The target is an HTH araC/xylS-type domain-containing protein from Verrucomicrobiales.

Target sequence: MAQDLPRFTITRKGQRFVCPDGQDLLELAEAEGFSVSGVAEHLKLTNRQLEYAVERASGLRPKELFRRHRMLLARRLVAEGFSLQVIAQRLNFKHYTHFASEVKSYFDLPPRQFQKSVRALCPET

Starting nanobody, numbered sequentially along the chain: QVQLVESGGGLAKPGGSLRLSCVATGTIFNIYATGWYRQAPGKDRELVAEIISGRPPRYADSVKGRFTISRDDAKNAVYLQMSDLKSEDTAVYYCNIIDSPSGRSIYRARTYWGQGTRVTVSS

A model of the two together, with the target as the first chain:
């Protein structure tokens, strides 16, 4: 049944990933709170179908692609002057401690040191 | 291109009121989020009040019941009505707008900050 349908193909255009209906995949991921199953449900795909499409387009599983995007957005929001608490809420972390753990894991810095390091490289405008 | 112009700051007595205004010049596509932040000397910038599109306004605990945020999309304006002012409200207040082409994500949005307007509350 699913094999008889046209493949769901995500097209890479530079740094963007575009779905067949024209939606930007990373924008959709943010709208769905970075939930792989939420994105799959929105696109009317199984998780396996989404994994296949994303891996073909990006070389990453959706969970890792969305995590990378989420953490790069966190860095950008620090550079743009937002507090760590606001950033955690904006990026759909239920608890600040989860956000802090992800910062430490992804950037290899505690959150306050991460914040200082980003702001030292990107002064306020 | 886009600039945020804040006004309405100044000196107030405890128990007094001020109304802050923030007007964007230039082209705004869709305000995803907007808010007021404040910064006292030696402290981090903190959220005072915010509106994220599609959601009710949110306030810092320290200002709930005293401050009201509102927006006027036709004028690309954001307001903060401040009542029952206290000395701890003394700070520079900054307006923030996140302009998102889709109106639903930060990913491709542009973030704008005002230059700040000073509020001083003293007897």
């Amino acid at each position: 049944m699913a094999q008889d349908l046209p493949r769901f193909t995500i097209t890479r255009k530079g740094q963007r990933f575009v779905c067949p209906d024209g939606q930007d995949l990373l924008e959709l991921a943010e709208a769905e709170g970075f939930s792989v199953s939420g994105v799959a449900e929105h696109l009317k795909l199984t998780n396996r179908q989404l994994e296949y499409a994303v891996e073909r387009a990006s070389g990453l599983r959706p969970k890792e692609l969305f995590r990378r995007h989420r953490m790069l957005l966190a860095r950008r929001l620090v550079a743009e002057g937002f507090s760590l608490q606001v950033i955690a809420q904006r990026l759909n972390f239920k608890h600040y401690t989860h956000f802090a753990s992800e910062v430490k894991s992804y950037f290899d810095l505690p959150p306050r040191q991460f914040q200082k390091s980003v702001r030292a490289l990107c002064p306020e405008t | 291109q886009v600039q945020l112009v804040e006004s309405g700051g100044g000196l107030a007595k405890p128990g007094g009121s001020l109304r802050l205004s923030c007007v964007a010049t230039g082209t705004i596509f869709n305000i995803y989020a907007t808010g007021w932040y404040r910064q006292a000397p030696g402290k981090d910038r903190e959220l005072v009040a915010e509106i994220i599109s599609g959601r009710p306004p949110r306030y810092a605990d320290s200002v709930k019941g005293r401050f009201t945020i509102s927006r006027d999309d036709a004028k690309n304006a954001v307001y903060l009505q401040m009542s029952d002012l206290k000395s701890e409200d003394t700070a520079v207040y900054y307006c923030n707008i996140i302009d998102s082409p889709s109106g639903r994500s930060i990913y491709r949005a542009r973030t704008y900050w005002g230059q700040g307007t000073r509020v001083t509350v003293s007897s």

All structures and binding outcomes here are computed predictions, not measurements.

## Step 1: Ala109

The binder's Ala109, in its CDR3 loop, only grazes target Arg76. What does changing Ala109 to Val do?

Prediction: Computed binding goes down sharply, and no reliable bound arrangement emerges. The branched side chain may disturb the loop's shape.

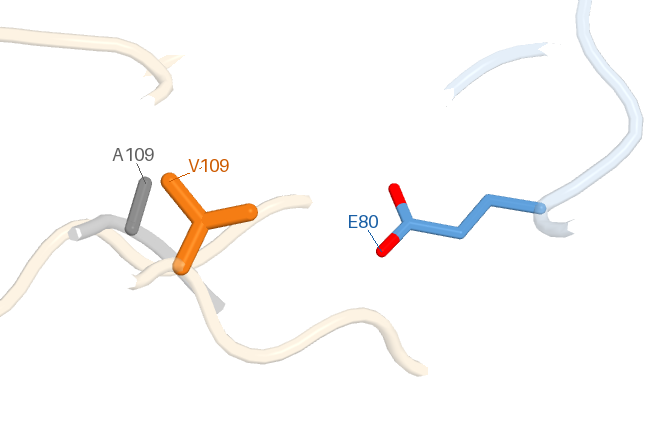
Ala109 to Val near target Glu80, with the old side chain gray, the new one orange and target residues blue. Throughout, dashed lines are the polar contacts of just the one model drawn; the discussion ignores those that don't recur across predictions.

## Step 2: Ile98 and Thr111

In CDR3, both residues rest against target Phe82, and Thr111 also hydrogen-bonds to target Glu80. How do Ile98 to Thr and Thr111 to Arg fare?

Prediction: The pair is computed to be unfavorable. Arg111 forms a salt bridge with target Glu80 but approaches the target's positive Arg76, while Thr98 leaves Phe82. Repulsion and lost packing may outweigh the bridge.

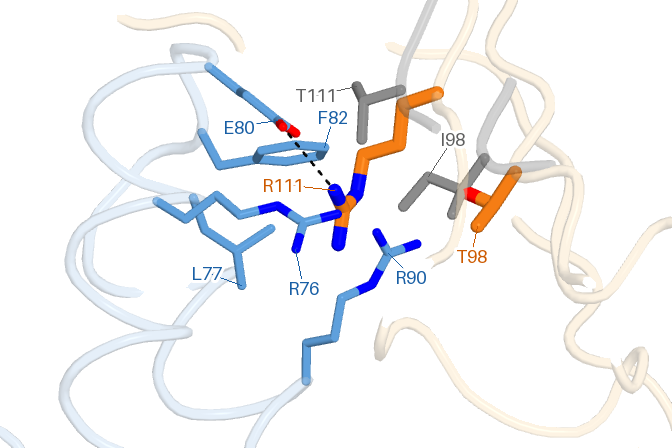
Ile98 to Thr and Thr111 to Arg, with target Arg76, Glu80 and Phe82.

## Step 3: Ser102, Ser105 and Ile106

Both CDR3 serines hydrogen-bond to target Glu27, while Ile106 contacts target Glu30, Arg76 and Leu77. What follows from Ser102 to Leu, Ser105 to His and Ile106 to Leu?

Prediction: The variant is predicted to bind far worse. With no dependable model of the complex, the cause is unclear.

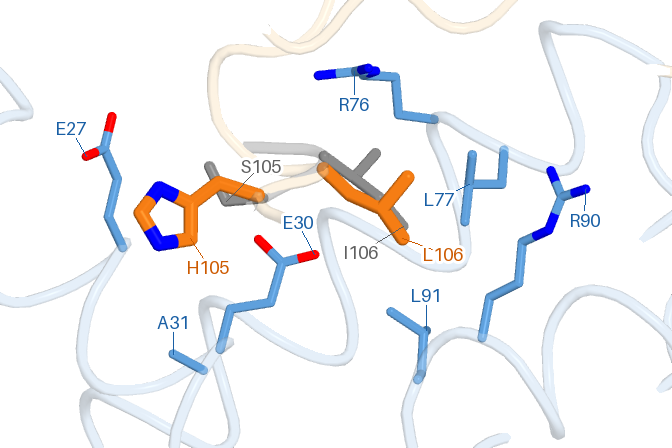
Ser105 to His and Ile106 to Leu, with target Glu27, Glu30 and Leu77.

## Step 4: Ile52 and Ser105

Ile52, in CDR2, brushes target Arg90. Ser105 lies against target Glu27 and Glu30, hydrogen-bonding to the former. What about Ile52 to Val with Ser105 to Gly?

Prediction: Computed binding goes up, and this replaces the starting design as the baseline. Val52 still brushes Arg90. Gly105 gives up the hydrogen bond, but binder Arg104 and Arg108 now meet target Glu27, and Tyr107 reaches target Leu73. Glycine may let the loop settle closer, though neither replacement is tested alone.

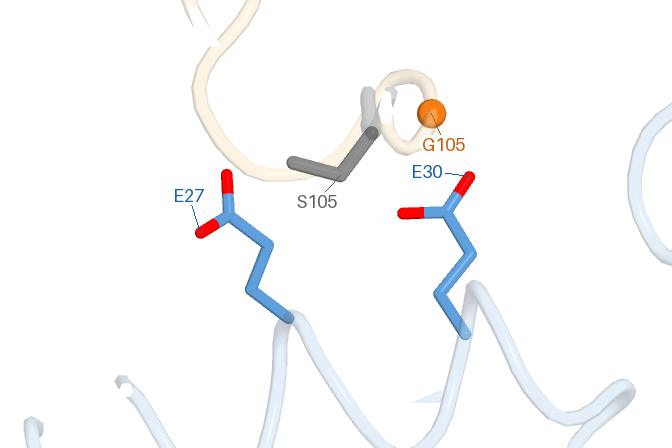
Ser105 to Gly, with target Glu27 and Glu30.

## Step 5: Tyr107

The binder's Tyr107 nestles among target Leu26, Glu27, His69 and Leu73, and its backbone hydrogen-bonds to target Glu30 and Arg76. What does Tyr107 to Gly do?

Prediction: This is computed to be strongly unfavorable. The backbone bonds survive but the ring's packing is gone, suggesting that the side chain is an anchor.

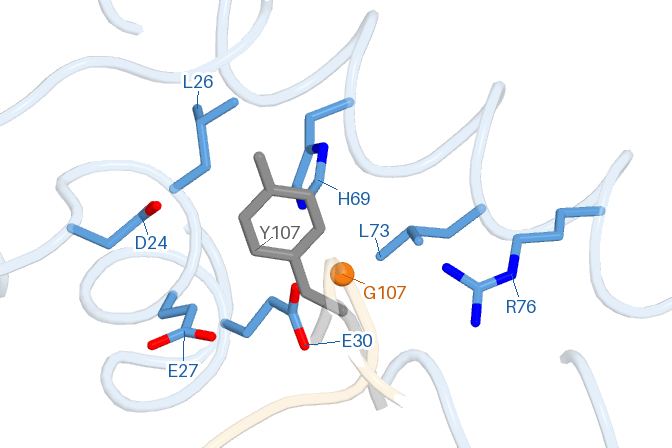
Tyr107 to Gly, with target Leu26, Glu27, His69 and Leu73.

## Step 6: Pro57, Arg110 and Thr111

Pro57 in CDR2 and Arg110 in CDR3 make no lasting target contact. Thr111 hydrogen-bonds to target Glu80 and touches Phe82. How do Pro57 to Ile, Arg110 to Asn and Thr111 to Tyr fare?

Prediction: The trio is predicted to be beneficial and enters the baseline. Tyr111 spreads across target Arg76, Leu77, Glu80 and Phe82, while the other two remain unengaged. The ring's broader packing plausibly helps, but its share is not isolated.

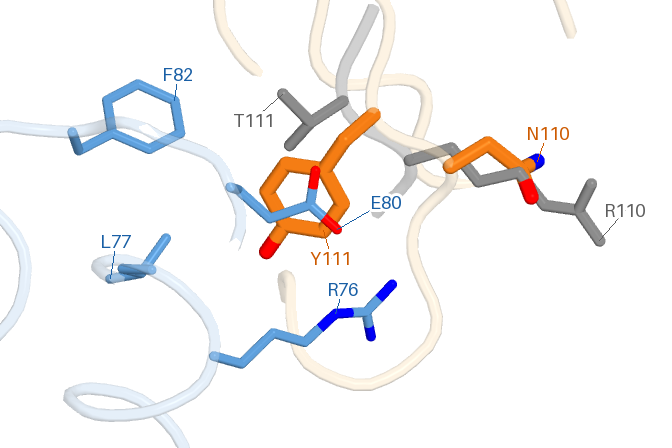
Arg110 to Asn and Thr111 to Tyr, with target Arg76, Leu77, Glu80 and Phe82.

## Step 7: Ser102, Ile106 and Tyr111

Ser102 bonds to target Glu27, Ile106 leans on target Leu73 and Leu77, and Tyr111 covers the patch just described. What happens with Ser102 to Tyr, Ile106 to Phe and Tyr111 to Leu?

Prediction: Computed binding falls steeply, and the binder cannot be placed with confidence. Added bulk or the lost ring at 111 could be responsible.

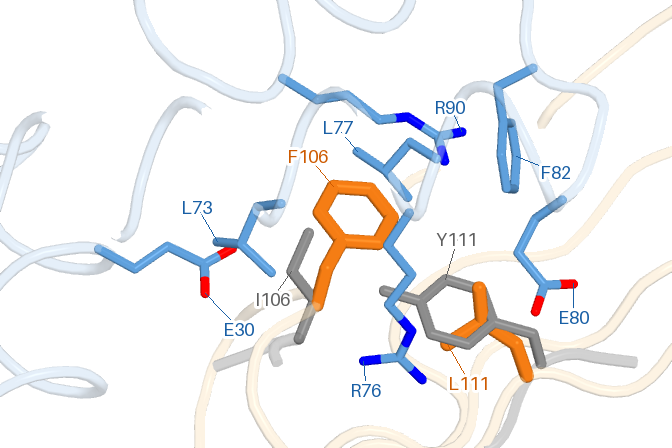
Ile106 to Phe and Tyr111 to Leu, with target Leu73, Leu77 and Phe82.

## Step 8: Val52, Tyr107 and Arg108

Val52 skims target Arg90, Tyr107 now adds a hydrogen bond to target Asp24, and Arg108 sits against the like-charged target Arg16. What about Val52 to Ile, Tyr107 to Ser and Arg108 to His?

Prediction: Together they are predicted to be highly deleterious. Ile52 rests on Arg90, His108 bonds to Asp24, and Ser107 bonds to target Leu26, Glu30 and His69. These hydrogen bonds apparently cannot make up for the missing ring.

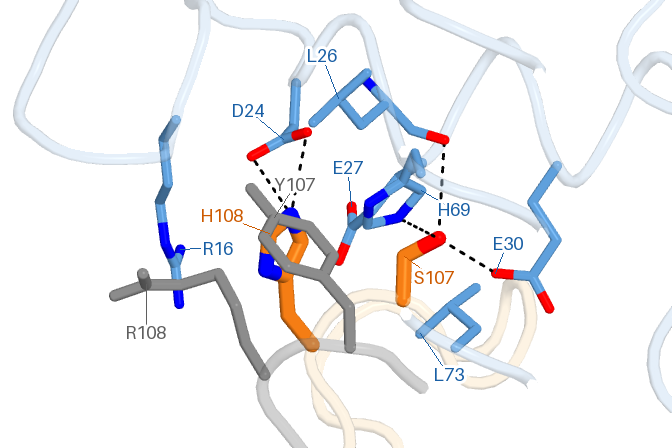
Tyr107 to Ser and Arg108 to His, with target Arg16, Asp24, Glu30 and His69.

## Step 9: Arg58

In CDR2, Arg58 hydrogen-bonds to target Gln89. What comes of changing Arg58 to Asp?

Prediction: The design is predicted to bind much worse and finds no convincing placement. Aspartate may be too short to reach Gln89, and it also reverses the charge.

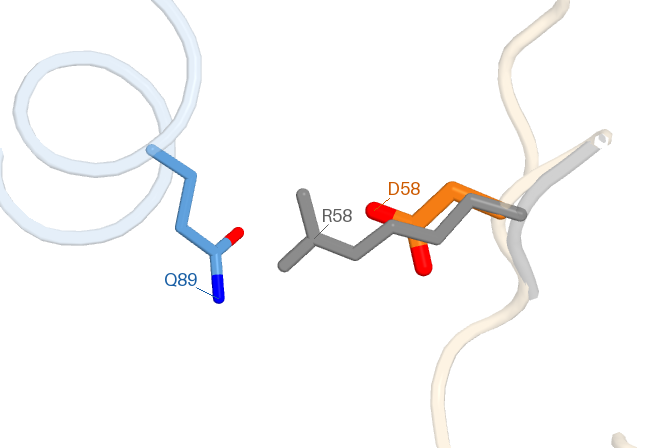
Arg58 to Asp, overlaid on the earlier design's pose, with target Gln89.

## Step 10: Asn96, Gly105 and Tyr107

In CDR3, Asn96 touches target Phe82, Gly105 grazes target Glu27 and Glu30, and Tyr107 occupies its site by target His69. How do Asn96 to Gln, Gly105 to Leu and Tyr107 to Leu fare?

Prediction: Computed binding drops heavily, leaving no trustworthy structure. Crowding at 105 and loss of the aromatic anchor are both possible causes.

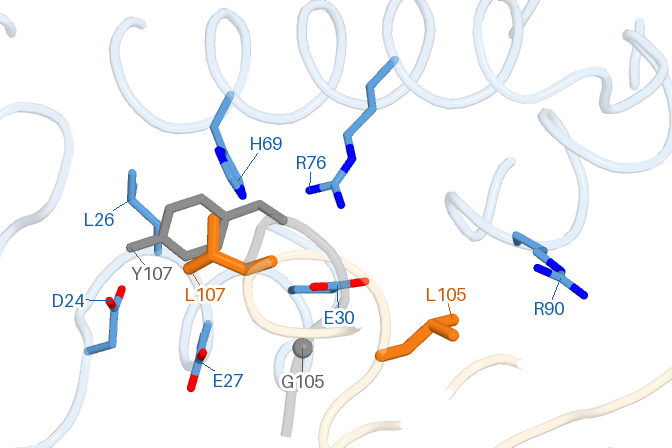
Gly105 to Leu and Tyr107 to Leu, with target Glu27, Glu30 and His69.

## Step 11: Arg55, Ile98 and Gly105

Arg55, in CDR2, bonds to the target backbone at Gln89 and Arg90. Ile98 touches target Phe82, and Gly105 borders target Glu27 and Glu30. What follows from Arg55 to Lys, Ile98 to Val and Gly105 to Asp?

Prediction: The set is computed to be very unfavorable. Lys55 and Val98 lose steady contact, and Asp105 brings negative charge beside both glutamates, probably repelling them.

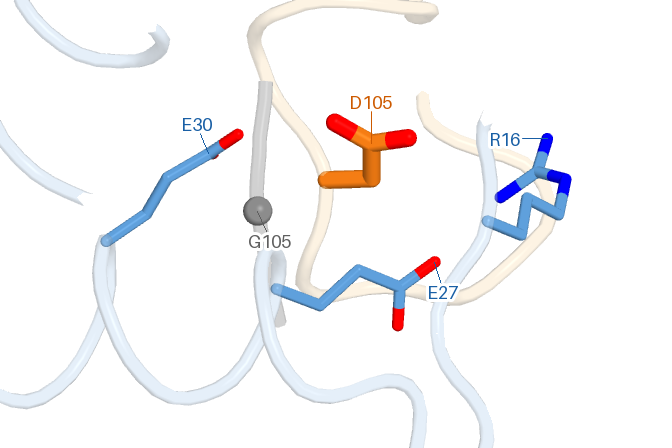
Gly105 to Asp, with target Arg16, Glu27 and Glu30.

## Step 12: Arg104

Arg104, in CDR3, makes only glancing contact with target Gln23, Glu27 and Ala31. What does Arg104 to Tyr do?

Prediction: The variant is predicted to bind better and becomes the baseline. Tyr104 lies against target Glu27 and Leu28 and hydrogen-bonds to the target backbone at Asp24. A rigid ring with a polar tip seems to suit this helix surface better than flexible arginine.

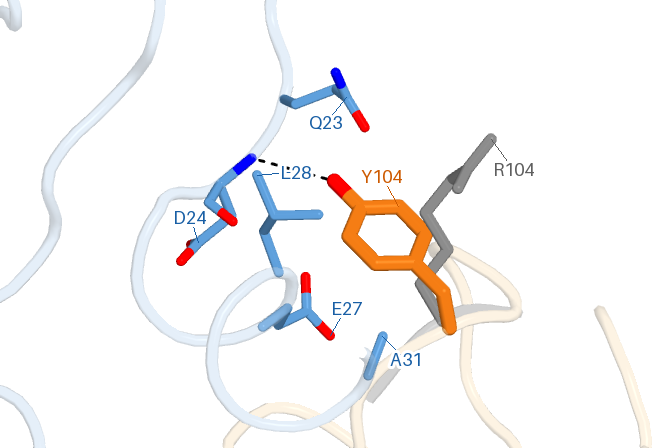
Arg104 to Tyr, with target Asp24, Glu27 and Leu28.

## Step 13: Ile106 and Tyr111

Ile106 contacts target Leu73 and Leu77, and Tyr111 spans target Arg76, Leu77, Glu80 and Phe82. What about Ile106 to Asn with Tyr111 to Met?

Prediction: Computed binding goes far down, with no well-defined complex. Polar asparagine probably suits the leucines poorly, and methionine lacks the ring's flat face.

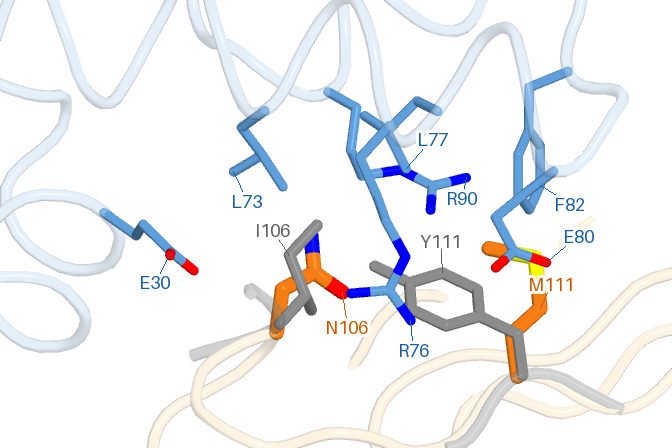
Ile106 to Asn and Tyr111 to Met, overlaid on the earlier design's pose, with target Leu73, Leu77 and Phe82.

## Step 14: Arg58, Ser100 and Ile106

Arg58 holds target Gln89, Ser100 in CDR3 brushes target Glu27, and Ile106 meets target Leu73 and Leu77. How do Arg58 to Tyr, Ser100 to Leu and Ile106 to Phe fare?

Prediction: They are predicted to be strongly deleterious. Tyr58 and Leu100 make no stable contact, and Phe106 trades target Leu77 for Arg90. Binder Tyr104 also loses its hydrogen bond, suggesting a displaced loop.

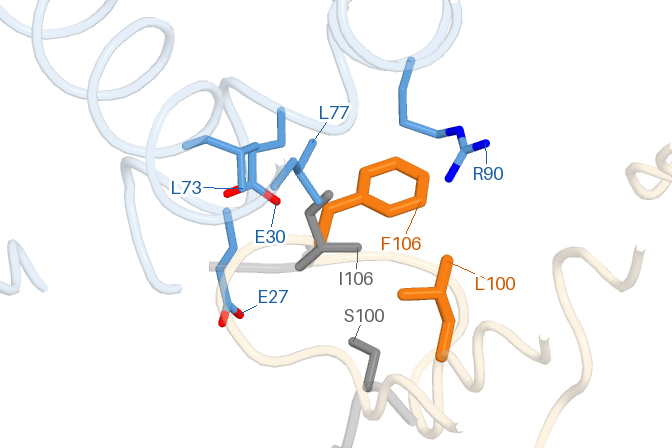
Ser100 to Leu and Ile106 to Phe, with target Glu27, Leu73, Leu77 and Arg90.

## Step 15: Tyr111

Tyr111 covers target Arg76, Leu77, Glu80 and Phe82. What is the effect of Tyr111 to Trp?

Prediction: Computed binding goes down markedly. Trp111 touches the same residues, while binder Ile98 loses target Phe82 and binder Trp113 gains a bond to target Glu80. The larger ring may shift its neighbors, but the contacts do not explain so large a drop.

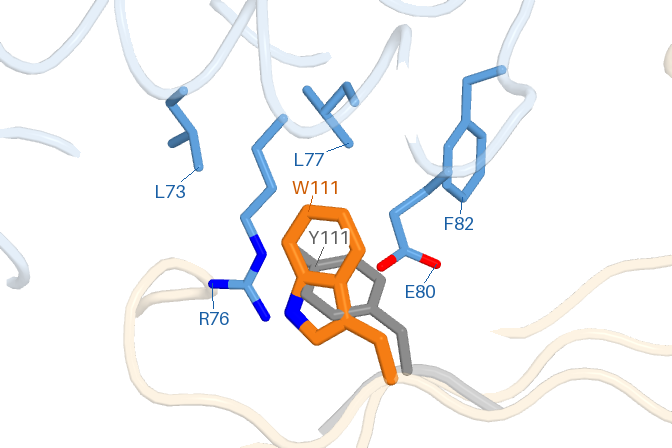
Tyr111 to Trp, with target Arg76, Leu77, Glu80 and Phe82.

## Step 16: Tyr104, Gly105 and Tyr111

Tyr104 engages target Asp24, Glu27 and Leu28, Gly105 skims target Glu27 and Glu30, and Tyr111 covers the patch around target Leu77. What happens with Tyr104 to Arg, Gly105 to Ser and Tyr111 to Thr?

Prediction: Restoring these starting residues is computed to be highly unfavorable. They hydrogen-bond to target Gln23, Glu27 and Glu80 respectively, but the tyrosines' packing against Leu28 and Leu77 disappears. That packing may be worth more than the bonds.

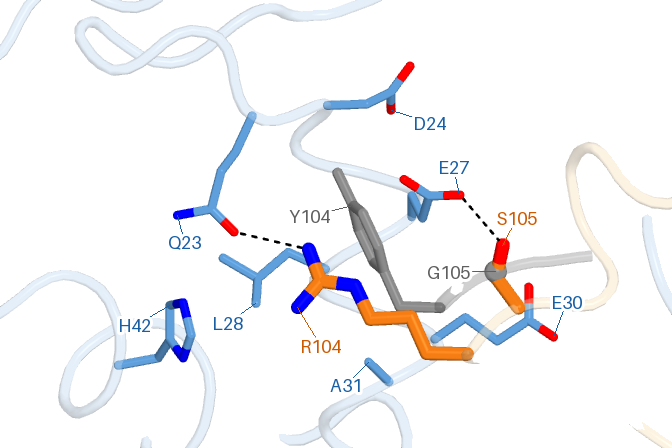
Tyr104 to Arg and Gly105 to Ser, with target Gln23, Glu27, Leu28 and Glu30.

## Step 17: Tyr104 and Tyr111

Tyr104 rests on target Glu27 and Leu28, and Tyr111 on the patch around target Leu77. What about Tyr104 to Leu with Tyr111 to Ser?

Prediction: This design is predicted to bind far worse. Leu104 keeps only Glu27, and Ser111 scarcely reaches target Glu80 and Phe82. The smaller side chains likely cover too little surface.

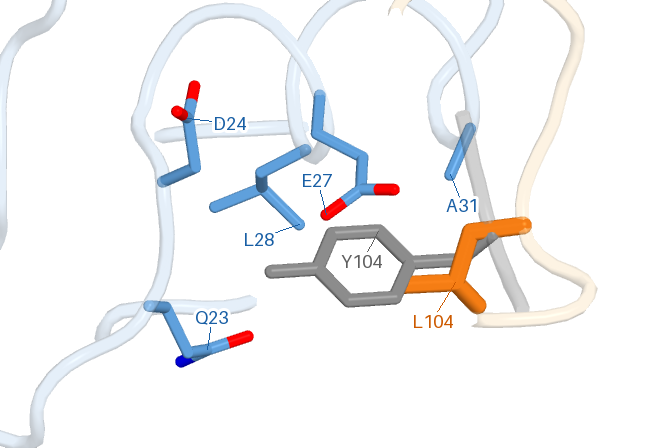
Tyr104 to Leu, with target Asp24, Glu27 and Leu28.

## What the predictions favor

The best design comes from step 12 and is predicted to bind far better than the start, with a confidently modelled interface. It carries Ile52 to Val, Pro57 to Ile, Arg104 to Tyr, Ser105 to Gly, Arg110 to Asn and Thr111 to Tyr.

Final sequence: QVQLVESGGGLAKPGGSLRLSCVATGTIFNIYATGWYRQAPGKDRELVAEIVSGRPIRYADSVKGRFTISRDDAKNAVYLQMSDLKSEDTAVYYCNIIDSPSGYGIYRANYYWGQGTRVTVSS

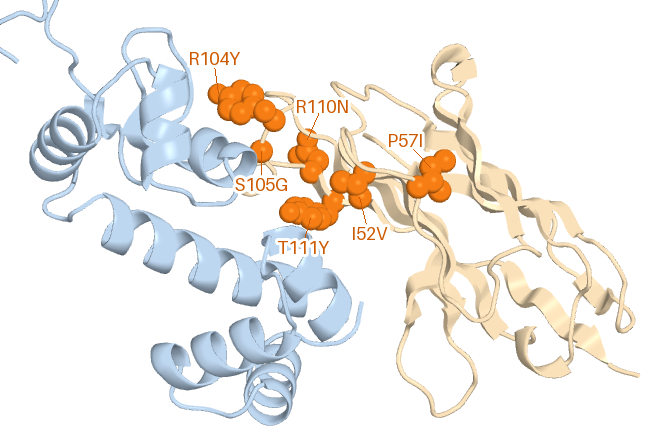
The final complex, with the target pale blue, the binder pale orange and side chains that differ from the start as orange spheres.

The predictions favor tyrosines in CDR3: at 104 against target Glu27 and Leu28, at 107 by target Leu26 and His69, and at 111 across target Arg76, Leu77, Glu80 and Phe82. Single replacements support each, as well as Arg58 facing target Gln89 and a small Ala109. Gly105 beside the target's glutamates, Ile106 on its leucines and Ile98 on its Phe82 also appear preferred, though only from combined replacements. The binder's Tyr37, Leu47 and Trp113 add framework packing and its Glu50 pairs with target Arg90, but none is varied.

The predictions argue against bulk or negative charge at binder position 105, valine at 109, aspartate at 58 and tryptophan at 111. They also disfavor trading a well-seated tyrosine for a small polar residue, even one that adds hydrogen bonds.